# Shaping a minibinder against a bacterial phosphatase domain

The target is a phosphotyrosine protein phosphatase I domain-containing protein from a Caldilineaceae bacterium.

Target sequence: MNTVLFVCTANRCRSPVAEALLKKHIAASPRPNAGDPPHRAEAETTAAHASDSAWLVRSAGTWAHTGLTAHPHTQMAANALGLDLQHHRSCGVEDIRPLSFFRLILTMERGHKESLCFEFPEIADRVYQLSELIGHQYDVPDPIGRSLARHRTMIQQIDELITAGLPQLVTLATGYATQEMAGTIPT

The starting binder has 65 residues: MSKKKSKKTYKEMLIEGFKKNGFTDEEYINKLWELTVKGGAELYTEEEFNERLNKYVKRRKKRKQ

Backbone model:
Amino acid sequence: MNTVLFVCTANRCRSPVAEALLKKHIAASPRPNAGDPPHRAEAETTAAHASDSAWLVRSAGTWAHTGLTAHPHTQMAANALGLDLQHHRSCGVEDIRPLSFFRLILTMERGHKESLCFEFPEIADRVYQLSELIGHQYDVPDPIGRSLARHRTMIQQIDELITAGLPQLVTLATGYATQEMAGTIPT
Amino acid sequence: MSKKKSKKTYKEMLIEGFKKNGFTDEEYINKLWELTVKGGAELYTEEEFNERLNKYVKRRKKRKQ
């Protein structure tokens, strides 16, 4: 199973957005036509491969209070982009599930990665900063206490990182090479 | 200089909570503060912080040292 956990501090802004965005990308993946016989994978893309596998995508916080809603500005910005966060409830990384359940753990900041590796050294080999999916190591800034526009910018930054990093994300979560996505010319 | 000398800081609450439960490794507690707690502490009331702290300490006892 493709098990992914997104992590930020409080699980109210960045990580719930990342969770929703990956779920949206997975749901938008090409699917075999309904009623057609099982199709061979020789022509399938990474997106079609991802949709053939079961996904579990969750989010949590390094210092989160349990049961809080997504931040109001985050909800407003997300709604404008078709992301529904109304059912999100915050959860701590130690309460969500055993972290070993997740094949891939993606953090918003280097500090979150360091925190997880310090607290849970047994899962350090599956923890990456989100921007590492595209060969970088910059943080997604915390928008809390900032304008609605900053929350919108945060969502756009995460969407760009997930979109561009999707081949690597799928590889890390599934263990399969993303041949079709890797061969696509970025123009 | 701050004049809030009568109130405990969240860092002081963290240290006391660990010490009351037999954890005296200052290097560990300071790293926990810097890497995990400090960035989120101000998001919570004192009661909420203590609830989280108590869960954290209890979980650390269960895991090991």

The site spans target loops bearing Trp63, His65, Glu94 and Asp95, and a helix bearing Ser115, Phe118 and Glu119. All structures and outcomes here are computed, not measured. Each step mutates the best binder so far, called the incumbent.

## Step 1

Should a variant with aspartate in place of Leu32, methionine in place of Leu35 and glutamate in place of Arg59 bind better or worse? Worse, the model predicts, and it finds no reliable pose. Leu35 rests on the target's Glu114, Ser115 and Phe118, while Arg59 pairs with target Asp95. Adding acids near an acidic surface plausibly causes repulsion.

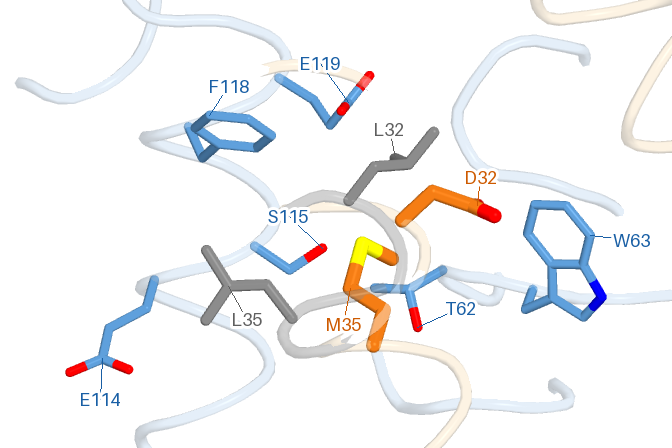
Aspartate and methionine (orange) in place of Leu32 and Leu35 (gray), overlaid on the incumbent's pose near target Ser115, Phe118 and Glu119 (blue). Here and below, any dashes link polar atoms that lie close in one sampled model; the text follows the consensus of the predictions, so the two can differ.

## Step 2

How is binding affected by serine in place of Thr36, methionine in place of Arg52 and glutamine in place of Arg63? Predicted binding hardly changes, so the incumbent stays. Ser36 keeps the hydrogen bond to target Ser115. Met52 trades a salt bridge with target Glu94 for broader packing on that chain's Trp63, Ala64 and His65, while Gln63 largely lets go. Gains and losses may cancel.

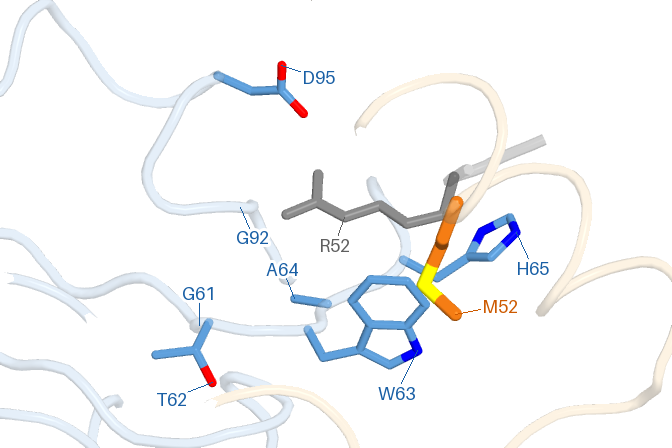
Methionine in place of Arg52, beside target Trp63, Ala64 and His65.

## Step 3

With aspartate in place of Glu48 and serine in place of Phe49, would binding stay the same? No, it is predicted to decrease, with no dependable pose. Glu48 lies against target His65 and Phe49 against target Trp63. Shorter side chains probably leave those rings less covered.

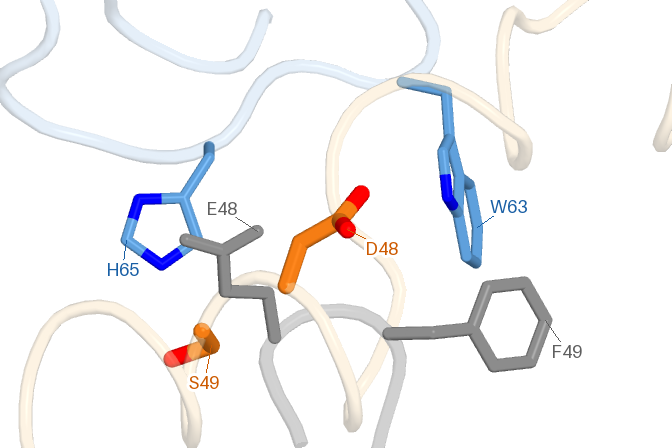
Aspartate and serine in place of Glu48 and Phe49, overlaid on the incumbent's pose near target Trp63 and His65.

## Step 4

Do serine in place of Tyr44 and leucine in place of Arg52 improve on the incumbent? Yes, predicted binding improves, and both mutations carry forward. Ser44 loses tyrosine's packing and backbone hydrogen bonds along the target's Trp63 loop. Leu52 gives up the salt bridge to target Glu94 but covers target Trp63, Ala64 and His65. That nonpolar fit is the likelier benefit, though it is not tested alone.

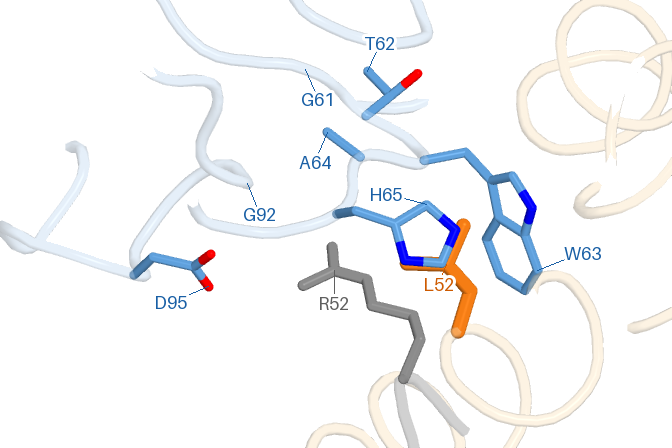
Leucine in place of Arg52, beside target Trp63, Ala64 and His65.

## Step 5

What do tyrosine in place of Thr36 and asparagine in place of Lys55 do to binding? They weaken it in the prediction. Tyr36 lies against target Ser115 without threonine's hydrogen bond to it. Asn55, short and neutral, loses lysine's bonds to target Asp95 and the Ala64 backbone. New polar contacts elsewhere apparently fail to compensate.

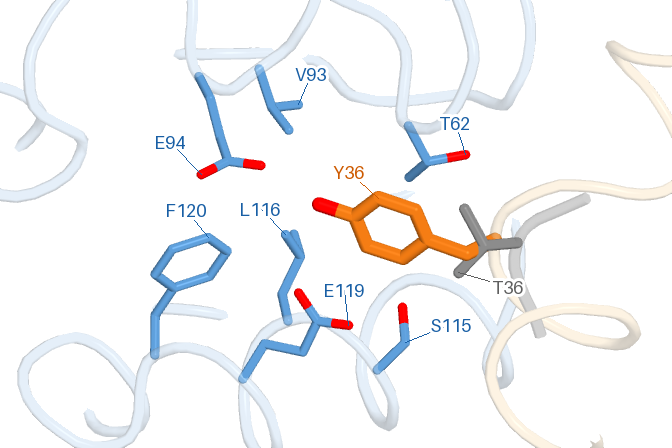
Tyrosine in place of Thr36, near target Thr62 and Ser115.

## Step 6

Is binding better or worse with isoleucine in place of Leu52, arginine in place of Leu53 and threonine in place of Tyr56? Far worse, by prediction, and the binder cannot be placed reliably. Leu52 and Tyr56 both press on target Trp63, which Leu53 only grazes. Reshaping this patch while adding a charge may spoil the ring's nonpolar surroundings.

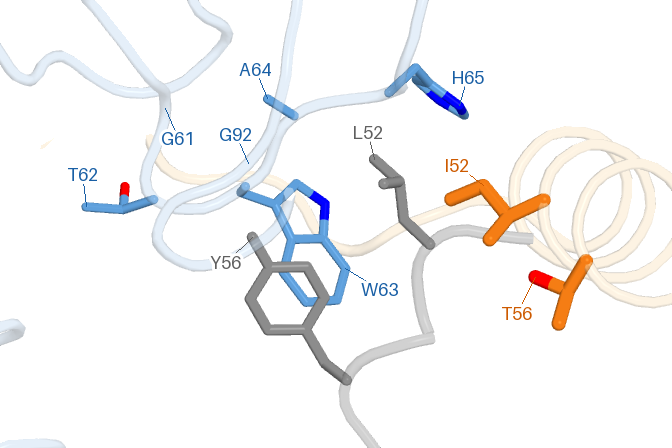
Isoleucine and threonine in place of Leu52 and Tyr56, overlaid on the incumbent's pose near target Thr62 and Trp63.

## Step 7

How does binding respond to tyrosine in place of Leu43 and proline in place of Glu48? Negatively, according to the model. Position 43 still meets target Ile144 and position 48 still meets target His65, so the contacts do not explain the decline.

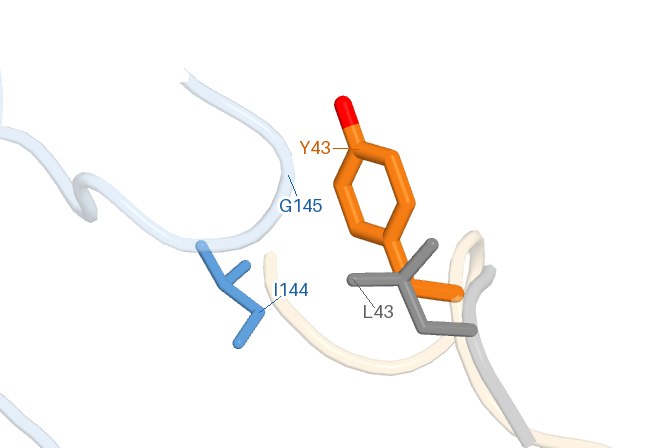
Tyrosine in place of Leu43, beside target Ile144.

## Step 8

Would binding hold with lysine in place of Glu48 and glutamine in place of Leu53? No, predicted binding falls sharply, and no trustworthy pose emerges. The charge beside target His65 is reversed. Leu53 scarcely reaches target Trp63, so a polar replacement might instead disturb the binder's own packing.

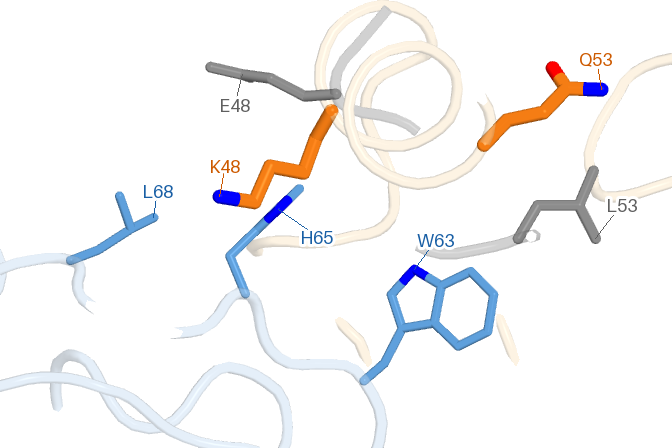
Lysine and glutamine in place of Glu48 and Leu53, overlaid on the incumbent's pose near target Trp63 and His65.

## Step 9

Compared with the incumbent, do arginine in place of Lys31 and tyrosine in place of Ser44 bind more strongly? Yes, in the prediction, and this variant takes over. Arg31 touches target Phe118 more lightly than lysine does. Unlike serine, the restored Tyr44 packs on target Trp63 and His65 and hydrogen bonds to that tryptophan's backbone. This suggests that step 4 succeeds despite its serine.

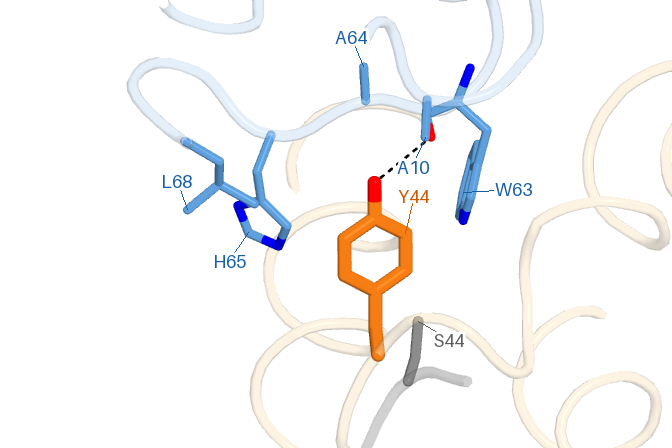
Tyrosine in place of Ser44, beside target Trp63 and His65.

## Step 10

What comes of isoleucine in place of Leu53 and lysine in place of Arg63? Modelled binding weakens. Ile53 makes fuller contact with target Trp63. However, the binder's Lys63 exchanges arginine's salt bridge to target Glu94 and packing on target Phe120 for a hydrogen bond to the target's Glu119 backbone. Arginine's longer, flatter side chain may suit this spot better.

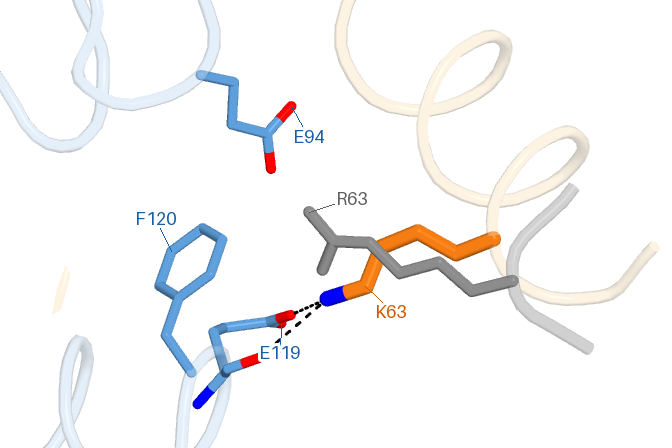
Lysine in place of Arg63, near target Glu94, Glu119 and Phe120.

## Step 11

Do aspartate in place of Glu51, glutamine in place of Leu52 and arginine in place of Lys55 make a better or worse binder? A much worse one, the model predicts. Position 51 remains marginal. Gln52 hydrogen bonds to target Ala64 and Glu94 but packs less broadly, and Arg55 loses the salt bridge to target Asp95. Added hydrogen bonds need not repay lost packing and charge pairing.

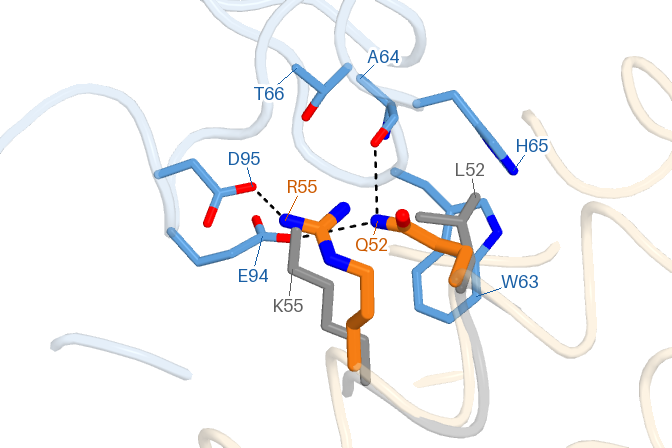
Glutamine and arginine in place of Leu52 and Lys55, near target Trp63, Ala64, Glu94 and Asp95.

## Step 12

How is binding affected by isoleucine in place of Val37 and glutamine in place of Leu52? Predicted binding suffers badly, leaving no credible pose. Both original residues contact target Trp63. Glutamine at 52 recurs from step 11, pointing to a cost for polarity there, although the larger Ile37 could also crowd the ring.

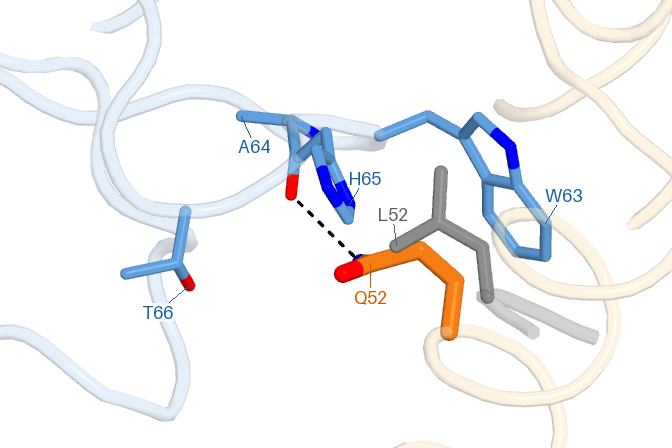
Glutamine in place of Leu52, near target Trp63, Ala64 and His65.

## Step 13

If tryptophan in place of Tyr44 and aspartate in place of Tyr56 were the only differences, would binding be unchanged? No, it is expected to decrease. Trp44 reaches target Thr9 but loses tyrosine's contact with target His65 and its hydrogen bond to the target's Trp63 backbone. Asp56 hydrogen bonds to that tryptophan but brings negative charge toward an acidic region. The pose also shifts, blurring the cause.

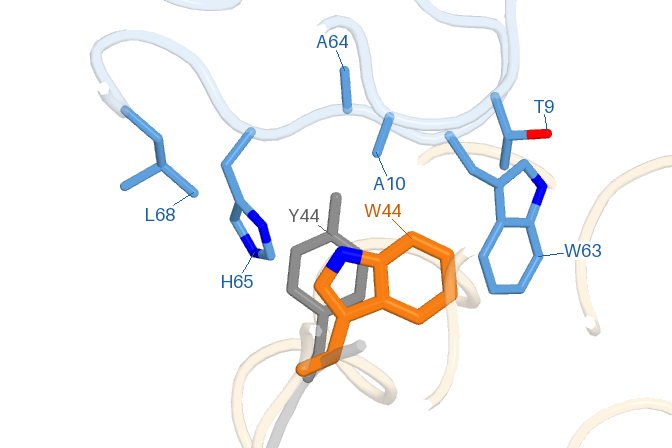
Tryptophan in place of Tyr44, near target Thr9, Trp63 and His65.

## Step 14

Has binding improved with methionine in place of Glu48, glycine in place of Glu51 and isoleucine in place of Arg59? No, the model shows a steep decline. Met48 and Gly51 largely abandon target His65, and Ile59 cannot form arginine's salt bridge to target Asp95. Tyr44 and Phe49 lose contacts too, perhaps because glycine loosens the neighbouring helix.

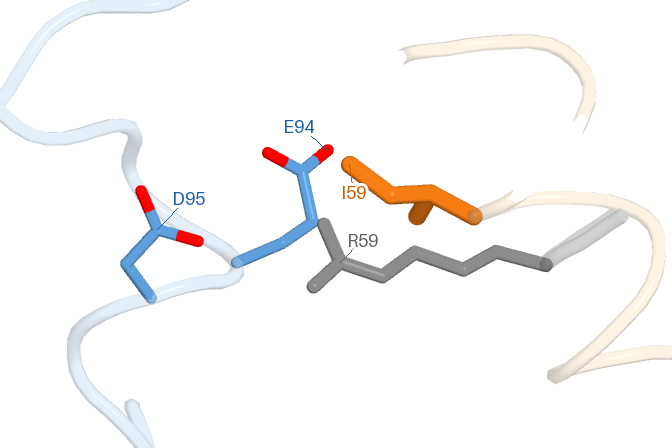
Isoleucine in place of Arg59, near target Glu94 and Asp95.

## Step 15

What do histidine in place of Tyr44 and tryptophan in place of Leu53 do? They greatly weaken predicted binding, and the pose becomes uncertain. Histidine may be too short for tyrosine's bond to the target's Trp63 backbone, while a bulky Trp53 could crowd the packing nearby.

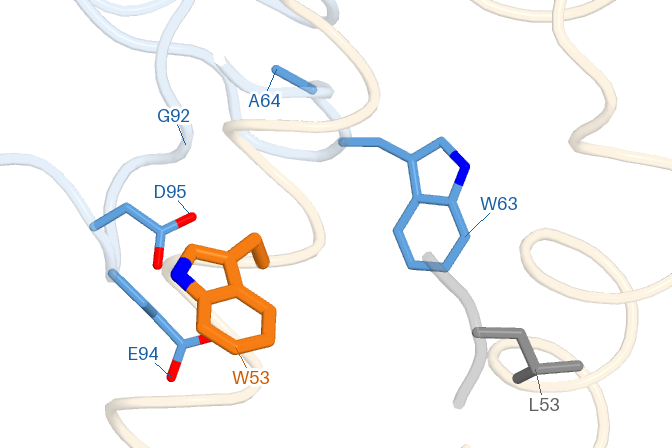
Tryptophan in place of Leu53, overlaid on the incumbent's pose near target Trp63 and Glu94.

## Step 16

Is a variant with valine in place of Leu52, glutamate in place of Lys55 and valine in place of Tyr56 better or worse? It is predicted to bind far worse. The valines keep their partners but offer less surface. Glu55 hydrogen bonds to target His65 and Thr66 instead of pairing with target Asp95, which its charge should repel. Tyr44 and Glu48 also stop packing against that histidine.

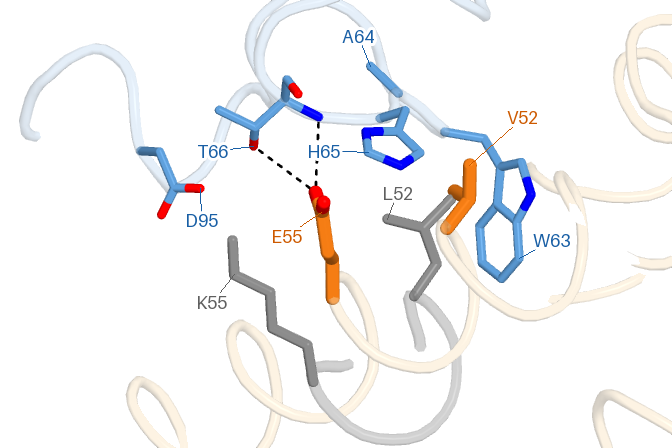
Valine and glutamate in place of Leu52 and Lys55, near target Trp63, His65, Thr66 and Asp95.

## Step 17

How does binding respond to lysine in place of Gly39, alanine in place of Gly40 and valine in place of Ala41? Positively, the model predicts, and all three mutations are kept. Lys39 forms a new salt bridge to target Glu109, and Ala40 packs on target Trp63, which glycine only brushes. Val41 makes no lasting target contact. Leu32 and Thr36 now engage the tryptophan too, and replacing glycines may stiffen their helix.

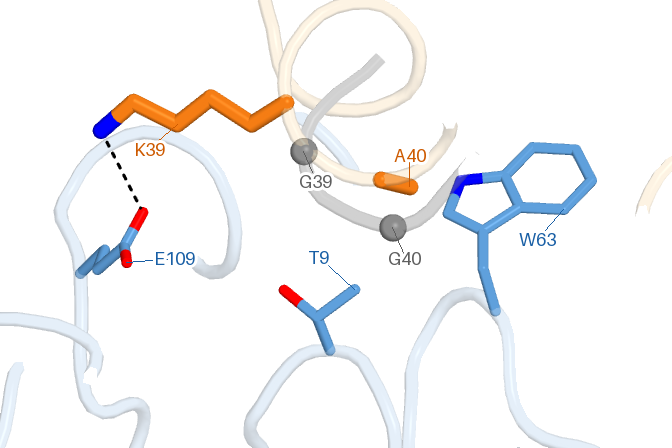
Lysine and alanine in place of Gly39 and Gly40, near target Trp63 and Glu109.

## What this target wants

The best design, from step 17, has this sequence: MSKKKSKKTYKEMLIEGFKKNGFTDEEYINRLWELTVKKAVELYTEEEFNELLNKYVKRRKKRKQ

It differs from the start at Arg31, Lys39, Ala40, Val41 and Leu52, and is predicted to bind far better, with a confidently modelled interface.

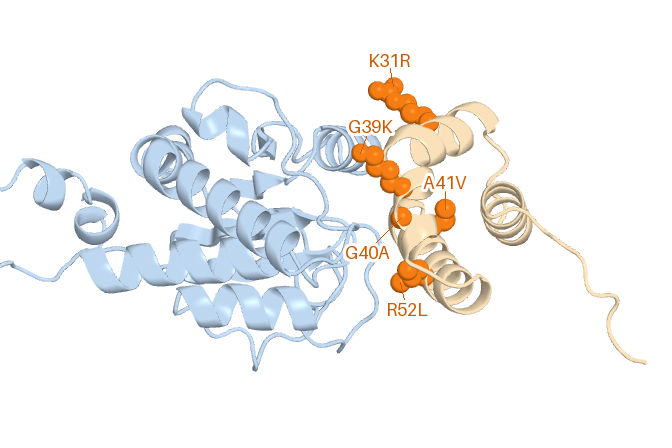
The final complex, with the target pale blue, the binder pale orange and the mutated side chains as orange spheres.

The predictions favor enclosing target Trp63 in nonpolar and aromatic side chains: the binder's Leu32, Val37, Ala40, Tyr44, Phe49, Leu52 and Tyr56. Leucine at 52 and tyrosine at 44 also cover target His65. Binder Tyr28 and Leu35 rest on the target helix, and Leu43 meets target Thr9 and Ile144.

Around this core, they favor positive charges facing target acids: Lys39 with Glu109, Lys55 with Asp95, Arg59 with Glu119, and Arg63 with Glu122.

Because mutations come in groups, individual blame remains an inference. Still, the predictions argue against glutamine at 52, acids at 55 or 59, smaller residues at 49 or 56, and replacing Glu48 or Leu53.